Design review of a minibinder against rifampin ADP-ribosyl transferase

The starting design is an 87-residue, four-helix minibinder against rifampin ADP-ribosyl transferase from Actinomycetes. All structures here are computed, and each reported effect rests on a model's assessment of the interface rather than on a measurement.

Target sequence: MADTPERFREHESGAYFHGTRADLRVGDFLTPGHRSNYRREHISNYVYVTKVLDGAVLAAEMAVGDGRPRVYIVEPQDDVHDDPNVTDKKFPGNPTRSYRSARPVRVVGEMTDWVGHSPEYLRQFRAGLEALRQRGEAVLYD

Starting design: GSVLAFIVSQIEELKKYRKSKHKFSSKMFVLYVLLENFDGSKEQWEQLRATLKQAIASFDENDEEEAEKLEELREMLKGIENAIAEQ

Modelled complex:
């Protein structure tokens, strides 16, 4: 799996990754208030994004639904804010570089050159989160 | 419990990715997610500290690529040390 493309890193400081199973196209908007990718009965008030490619890969793999996991490159239309579930808690700052937007974000590309995790790994990770009684959706992006 | 064992195993795998920015970043993401939510005893946090120190020792500070990763690992270690101090 290649790192974030150098062209992207150098020139797209305002762009982020978003992992989902939804089939989106360049120019589409991801809008807050859609059903959560992780709990079908829950409405997500934010669009979650990260600067860490594999964080978005994991989010896509953990999302519920029938579609294949996908990682999009997105541009927020306004400022994003730190994800409070992983910011300034036991570790100062925002080391996962995870953010959320209360406004739509625009799809500007897709990362297709990545390798996911084994089903066994995903089961262990999911089981770990459940054992911690934490809000899994806080670290898994819609 | 089994959560601690999983976290320990993920720390121990860090040395496999000394030369891979993507895989290293993946492990760091997972570790921070798990550690931010870990509610363990002082002894369990001390095990995590020891495990991370051992992983840090496997990196070469004179290698430019590994030195960047060492900086990230040392910041994680400070956070674990703060968690121990709060026990």
């Amino acid at each position: 799996m290649a790192d974030t493309p150098e062209r992207f890193r150098e020139h797209e400081s305002g762009a982020y990754f978003h992992g989902t199973r939804a089939d989106l196209r360049v120019g589409d908007f991801l809008t807050p208030g859609h059903r959560s990718n992780y709990r079908r009965e829950h409405i997500s008030n934010y669009v979650y994004v990260t600067k860490v490619l594999d964080g978005a890969v994991l989010a896509a793999e953990m999302a519920v639904g029938d579609g294949r996991p996908r990682v999009y490159i997105v541009e927020p239309q306004d400022d994003v804010h730190d994800d409070p579930n992983v910011t300034d808690k036991k570790f100062p700052g925002n080391p996962t570089r995870s953010y959320r937007s209360a406004r739509p974000v625009r799809v500007v590309g897709e990362m297709t050159d990545w390798v996911g995790h084994s089903p066994e790994y995903l089961r262990q990770f999911r089981a770990g989160l459940e054992a911690l009684r934490q809000r899994g959706e806080a670290v898994l992006y819609d | 419990g089994s959560v601690l064992a999983f976290i320990v195993s993920q720390i121990e795998e860090l040395k496999k990715y000394r030369k891979s920015k993507h895989k290293f970043s993946s492990k760091m993401f997972v570790l921070y997610v798990l550690l931010e939510n870990f509610d363990g005893s002082k002894e369990q946090w001390e095990q995590l500290r020891a495990t991370l120190k051992q992983a840090i020792a496997s990196f070469d500070e004179n290698d430019e690529e590994e030195a960047e990763k060492l900086e990230e690992l040392r910041e994680m270690l400070k956070g674990i040390e703060n968690a121990i101090a709060e026990q």

The binder's second helix makes most of the contact. Its Phe29 sits against target Val52, Gly55 and Thr96, its Val30, Val33 and Leu34 gather around target Phe125, and its Tyr32, Leu35 and Glu36 meet the target loop carrying Lys90 and Phe91. Binder Trp45 and Ile80 also reach that loop, while the first helix lays Val3 and Phe6 along the target helix that runs through Tyr121 and Leu132. Each mutant is made from the best design so far, called the template, and compared with it.

1. With alanine in place of Val3, the binder is predicted to bind more strongly, and this mutant becomes the template. Valine rests on target Gly128 and Leu132, whereas alanine only grazes Gly128, and binder Gln10 gains a hydrogen bond to target Tyr121. A smaller side chain may let the two helices settle together more comfortably.

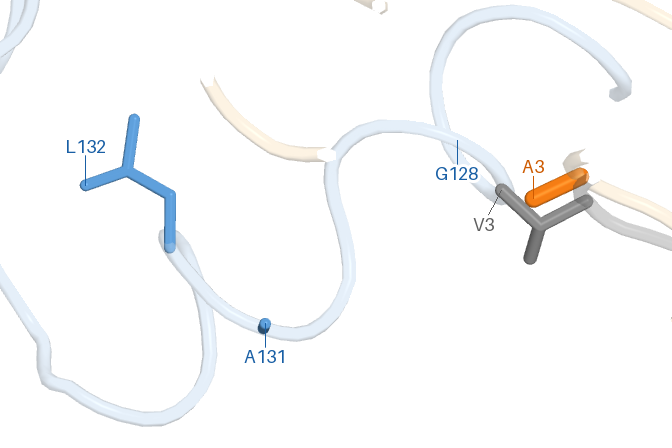
Alanine (orange) in place of binder Val3 (gray), with target Gly128, Ala131 and Leu132 in blue. The close-ups each come from a single predicted structure, whose polar contacts are dashed; a bond that most other predictions lack is treated as absent in the text.

2. In this model, lysine in place of Asp39 appears to leave the binder worse at binding. The loop aspartate has no lasting target contact, and lysine only brushes target Ala131. A positive charge may be unwelcome near target Arg135.

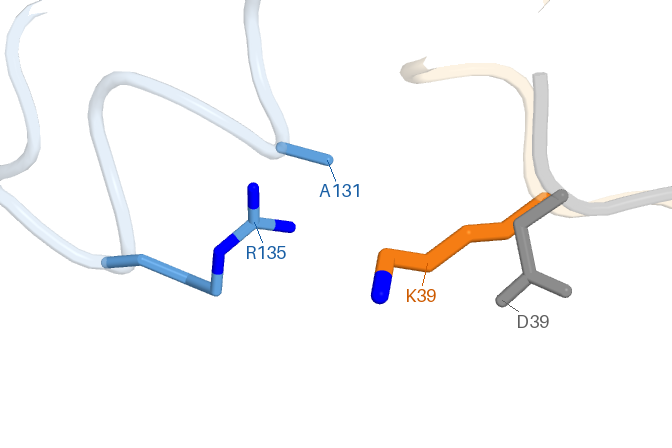
Lysine in place of Asp39, with target Ala131 and Arg135.

3. What is modeled here is arginine in place of Lys21 with aspartate in place of Phe29, and it appears to impair binding greatly. Position 21 loses a backbone hydrogen bond to target Asp3. Position 29 keeps target Thr96 but loses Val52, Gly55 and Leu140. A carboxylate probably suits this largely nonpolar patch poorly, though neither edit is tested alone.

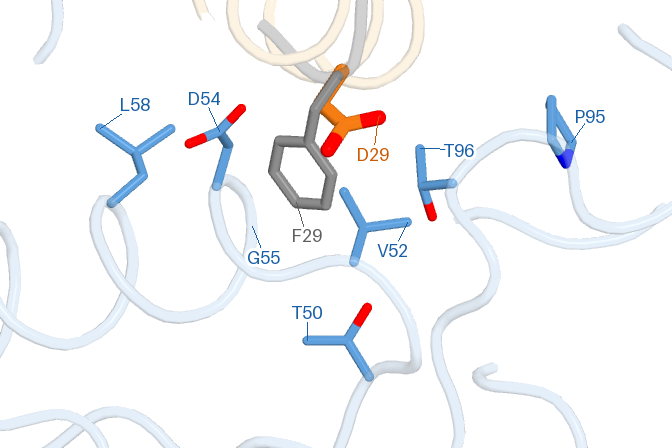
Aspartate in place of Phe29, with target Val52, Gly55 and Thr96.

4. If arginine goes in place of His22, glutamine in place of Glu36 and lysine in place of Asp39, the template is expected to remain much the better binder. The pose shifts, Arg22 forms a salt bridge with target Asp54, and Gln36 extends glutamate's hydrogen bonding to the backbone of target Val86 and Lys89. These gains do not explain the result. Lys39, which makes no steady contact, is unfavorable alone and may contribute.

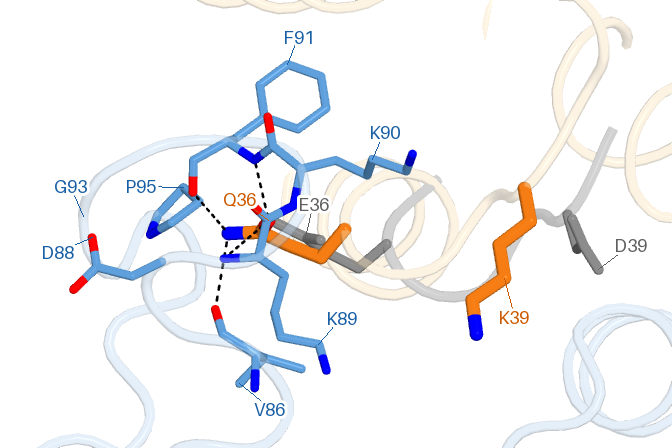
Glutamine in place of Glu36 and lysine in place of Asp39, with target Val86, Lys89, Lys90 and Phe91.

5. It would seem that asparagine in place of His22, leucine in place of Val33 and alanine in place of Leu34 leave predicted affinity far lower. Asn22 reaches target Arg9 and Leu33 adds target Val139 and Leu140, but binder positions 30 and 34 both lose target Phe125. Thinner nonpolar cover on that ring is one possible cause.

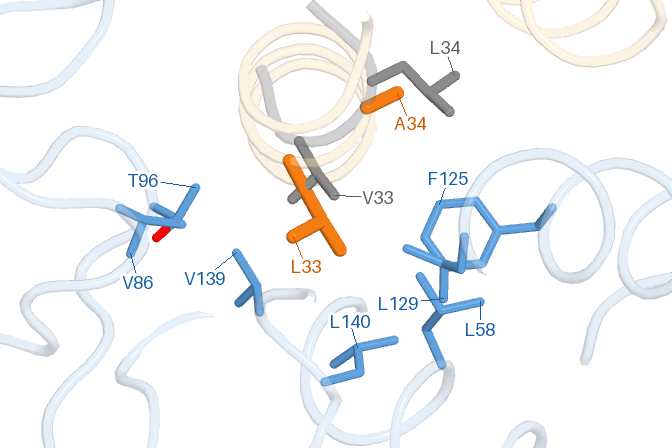
Leucine in place of Val33 and alanine in place of Leu34, with target Phe125, Val139 and Leu140.

6. Predicted affinity after putting aspartate in place of Gly1: sharply reduced. The previously free first residue now grazes target Arg135, and binder Gln10 loses its hydrogen bond to target Tyr121. Such small changes do not readily explain the size of the drop.

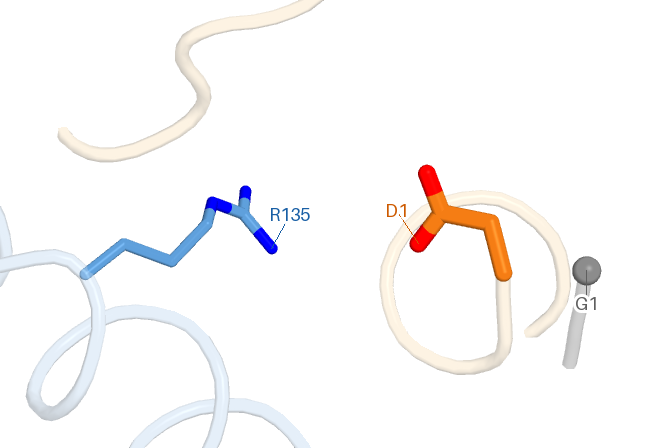
Aspartate in place of Gly1, with target Arg135.

7. With phenylalanine in place of Leu34, the binder is predicted to bind about as strongly, so the template stays. The ring keeps target Phe125 and Gly128 and adds Leu129 and Leu132. Losses elsewhere, including binder Val33 against target Phe125, may offset the wider coverage.

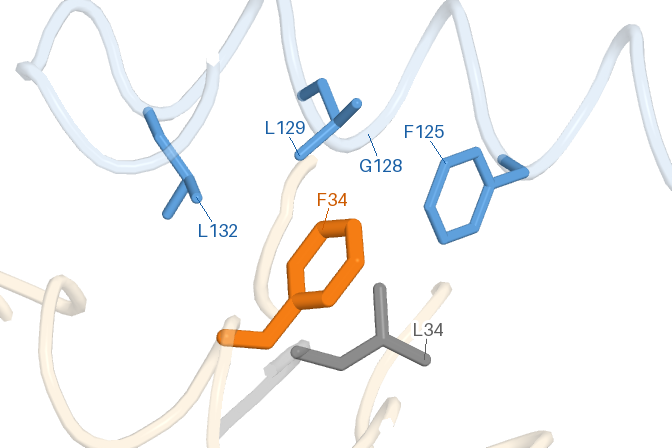
Phenylalanine in place of Leu34, with target Phe125, Gly128, Leu129 and Leu132.

8. In this model, valine in place of Lys23 appears to leave the binder much worse at binding. Neither residue holds a target contact. Binder Gln10 loses its hydrogen bond, but mutant 7 tolerates that loss. Valine's branched side chain may instead unsettle the second helix.

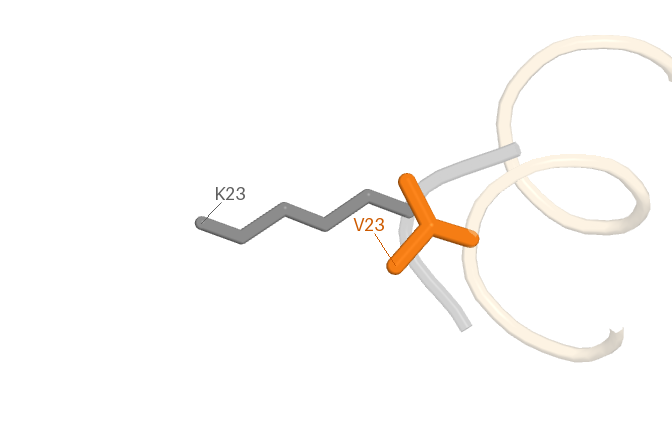
Valine in place of Lys23, with no target residue near enough to draw.

9. The modeled edits are leucine in place of Glu36 and asparagine in place of Phe38, and they appear to impair binding severely. In the template, Glu36 hydrogen-bonds to the backbone of target Lys90 and Phe91, and Phe38 grazes Lys90. A leucine side chain cannot make those bonds, but the model cannot place this mutant reliably, so the cause is uncertain.

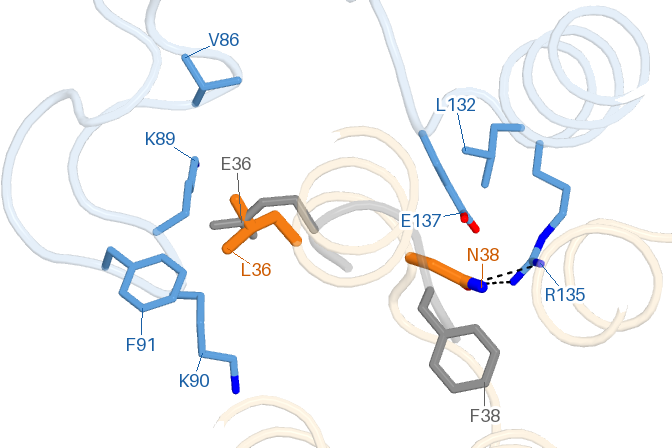
Leucine in place of Glu36 and asparagine in place of Phe38, with target Lys89, Lys90, Phe91 and Leu132.

10. If proline goes in place of Ser2, methionine in place of Val33 and glutamine in place of Glu36, the template is predicted to be outperformed, and all three edits carry forward. In a shifted pose, Pro2 gains contact with target Ala127, and Met33 trades target Phe125 for Val86 and Leu140. Gln36 bonds to the backbone of target Val86, Lys89, Lys90 and Phe91, plausibly because an amide both donates and accepts hydrogen bonds. The same bonds appear in mutant 4, however, so the credit belongs to the combination.

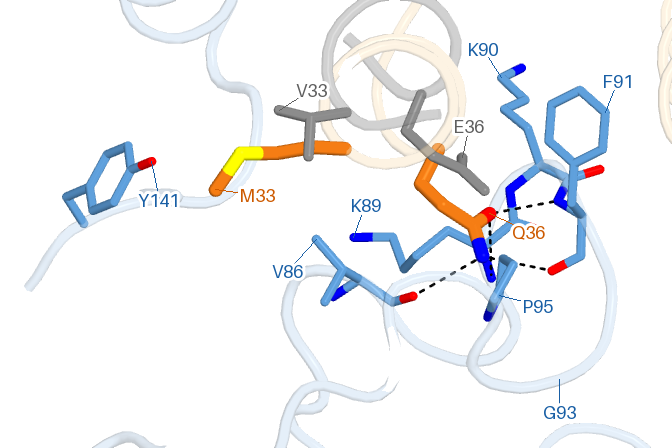
Glutamine in place of Glu36 and methionine in place of Val33, with target Val86, Lys89, Lys90 and Phe91.

11. It would seem that isoleucine in place of Pro2 leaves computed affinity far lower. Contact moves from target Ala127 to Gly128, the pose shifts, and binder Gln36 and Asn37 lose bonds to the backbone of target Lys89 and Asn85, respectively. Proline's rigidity at the start of the first helix may help seat the binder.

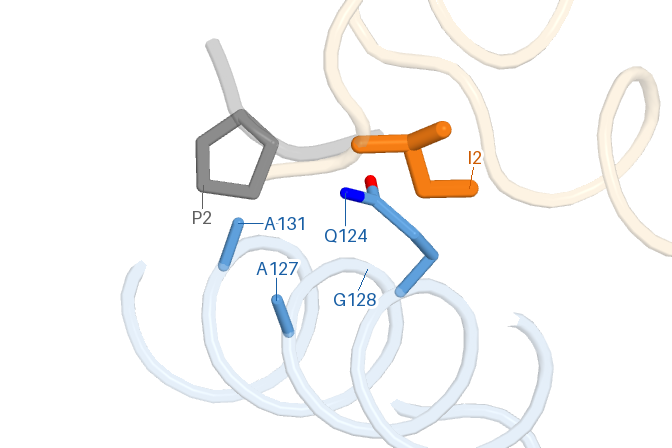
Isoleucine in place of Pro2, with target Ala127 and Gly128.

12. Predicted affinity after putting lysine in place of Leu35: greatly reduced. Both side chains lie against target Phe91, so the likely cost is a charge beside an aromatic ring that leucine covers with nonpolar surface.

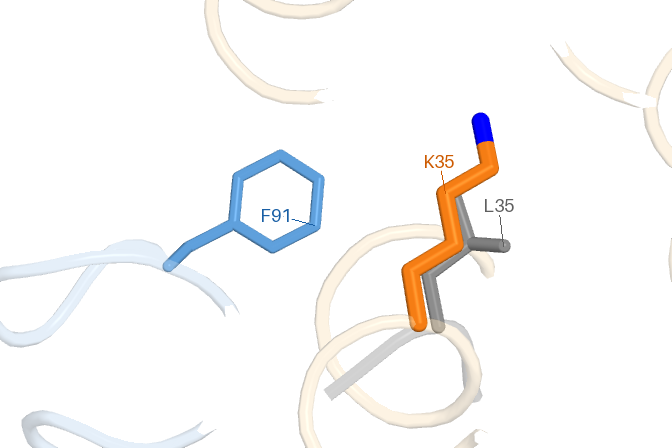
Lysine in place of Leu35, with target Phe91.

13. With lysine in place of Phe6, the binder is expected to bind far less strongly. Phenylalanine nestles among target Tyr121, Gln124 and Phe125, whereas lysine lies over Ala127 and Gly128. The first helix probably loses an aromatic anchor.

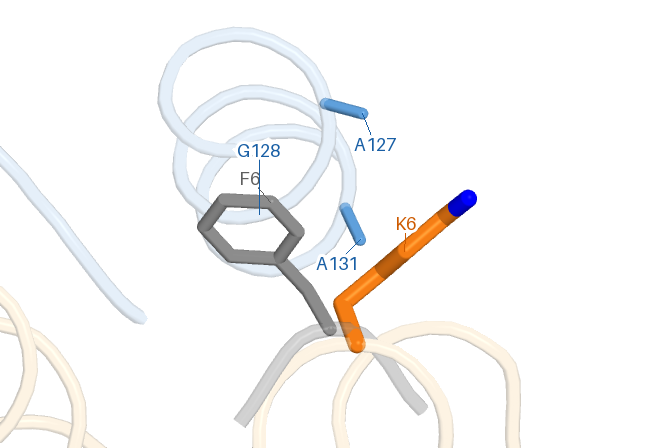
Lysine in place of Phe6, with the old binder overlaid on the new pose beside target Ala127, Gly128 and Ala131.

14. In this model, phenylalanine in place of Gln10, methionine in place of Leu34 and valine in place of Asn37 appear to leave the binder much worse at binding. The pose shifts, Phe10 finds no steady partner, and position 34 leaves target Phe125, Leu129 and Leu132 for Tyr121. Val37 meets that target helix instead of hydrogen-bonding to target Asn85 and Lys89. No single edit can be blamed.

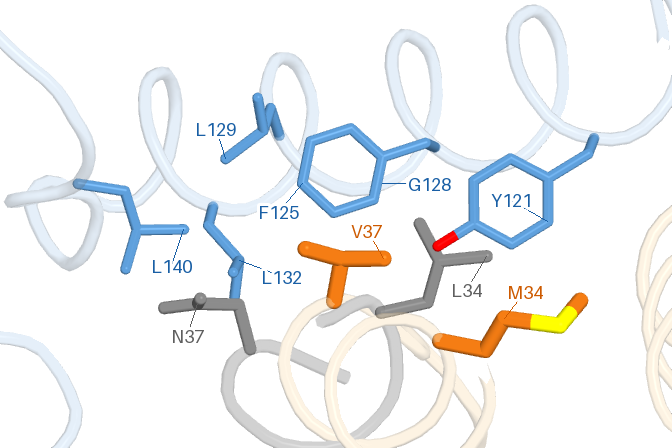
Valine in place of Asn37 and methionine in place of Leu34, with the old binder overlaid on the new pose beside target Tyr121, Phe125 and Leu129.

15. What is modeled here is valine in place of Trp45, and it appears to impair binding. Tryptophan reaches from the third helix to target Lys90 and Phe91, and valine seems too short to do so. Binder Gln36 also loses its bond to the backbone of target Lys89.

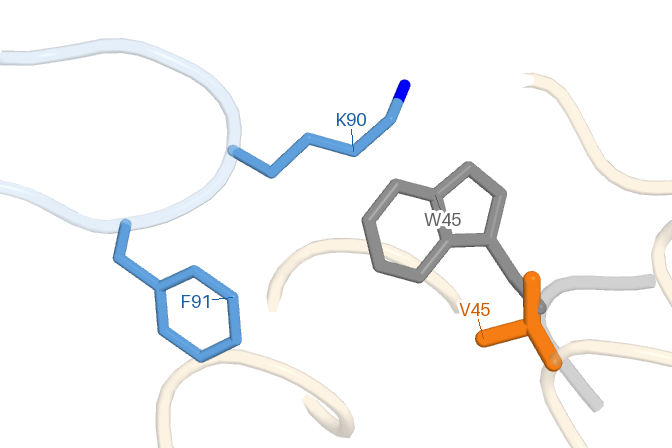
Valine in place of Trp45, with target Lys90 and Phe91.

16. If aspartate goes in place of Met76, the template is predicted to remain the better binder by far. Either residue only skims target Phe91, yet the pose shifts and binder Gln36 loses bonds to target Lys89 and Phe91. A charge in the fourth helix may disturb the packing behind the interface.

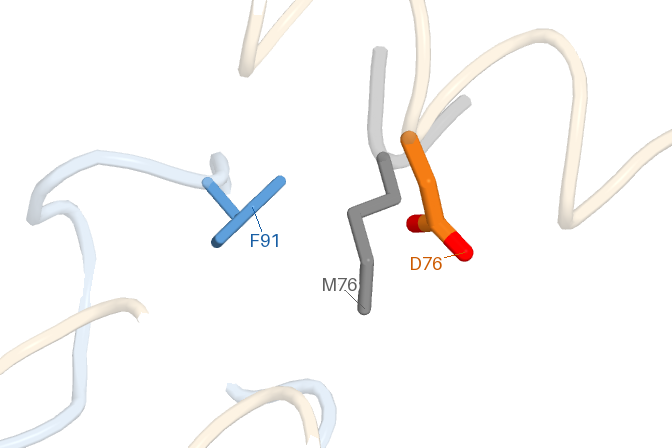
Aspartate in place of Met76, with target Phe91.

17. It would seem that tryptophan in place of Gln36 and arginine in place of Asn37 leave predicted affinity far lower. Trp36 touches target Val86 and Arg37 touches target Leu132, but the side-chain hydrogen bonds to the target loop are gone. Bulk appears to be a poor substitute for this pair of amides.

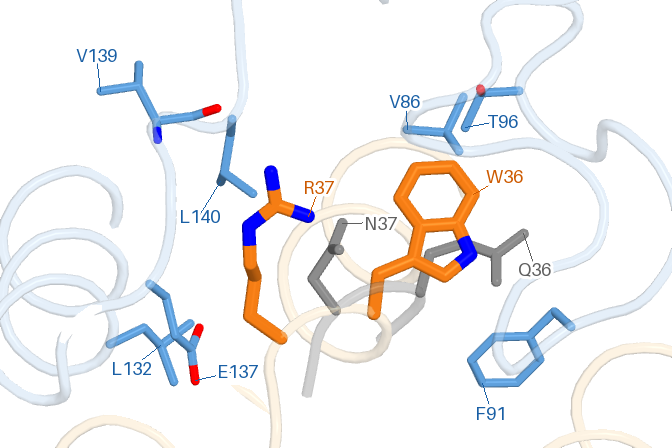
Tryptophan in place of Gln36 and arginine in place of Asn37, with target Val86, Phe91 and Leu132.

18. Predicted affinity after putting phenylalanine in place of Leu34 and glutamate in place of Gln44: improved, and both edits enter the template. Phe34 keeps target Phe125, Leu129 and Leu132 and adds Gly128. Glu44 forms a salt bridge with target Arg135, where glutamine has no steady contact. The neutral result for Phe34 in mutant 7 suggests that the salt bridge matters, but that template differs, so the credit stays shared.

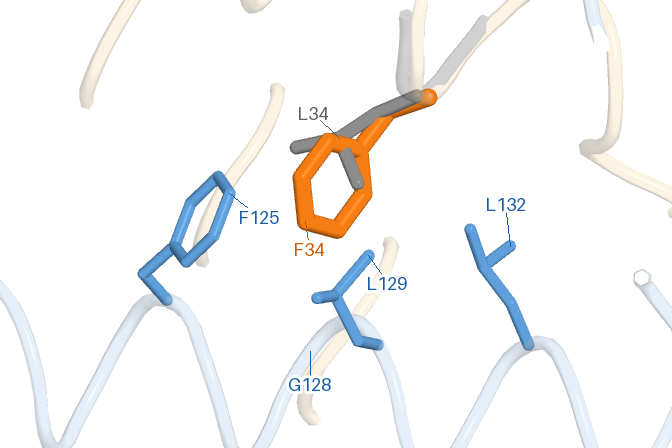
Phenylalanine in place of Leu34, with target Phe125, Gly128, Leu129 and Leu132.

19. With methionine in place of Phe29, the binder is predicted to bind about as strongly, and the template keeps phenylalanine. Methionine retains target Val52, Gly55 and Thr96 and adds Asp54, suggesting that nonpolar bulk matters more here than an aromatic ring.

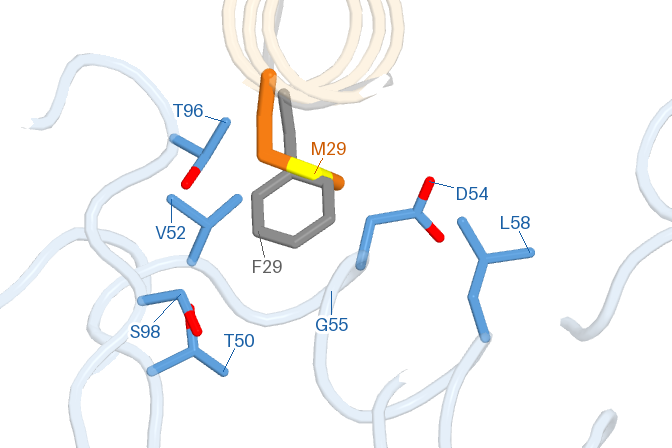
Methionine in place of Phe29, with target Val52, Asp54, Gly55 and Thr96.

The best design is mutant 18, which has a confidently modeled interface and is predicted to bind far better than the start. It carries Pro2, Ala3, Met33, Phe34, Gln36 and Glu44.

Final design: GPALAFIVSQIEELKKYRKSKHKFSSKMFVLYMFLQNFDGSKEEWEQLRATLKQAIASFDENDEEEAEKLEELREMLKGIENAIAEQ

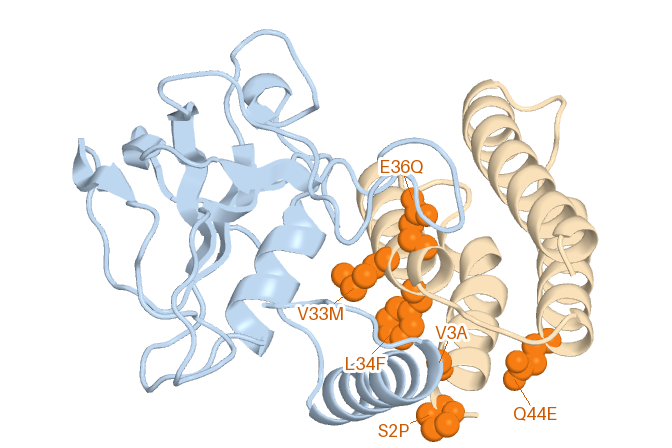
The final complex, with the target pale blue, the binder pale orange and the side chains that differ from the start as orange spheres.

Against the target helix around Phe125, the predictions favor compact residues at binder positions 2 and 3, an aromatic ring at 6, and sizeable nonpolar side chains at 33 and 34. At the target loop from Asn85 to Gly93, they favor amides at binder positions 36 and 37 that can bond to the backbone, with binder Leu35 and Trp45 covering target Phe91. The patch at target Val52 accepts phenylalanine or methionine at binder position 29, and target Arg135 offers a partner for an acid at 44. The support for positions 33, 34, 36, 37 and 44 comes from combined edits.

The predictions disfavor lysine at binder positions 6, 35 and 39, aspartate at 76 and probably at 29, and bulky replacements for the amide pair. They also count against aspartate at 1 and valine at 23, so a position with little target contact should not be assumed free to change.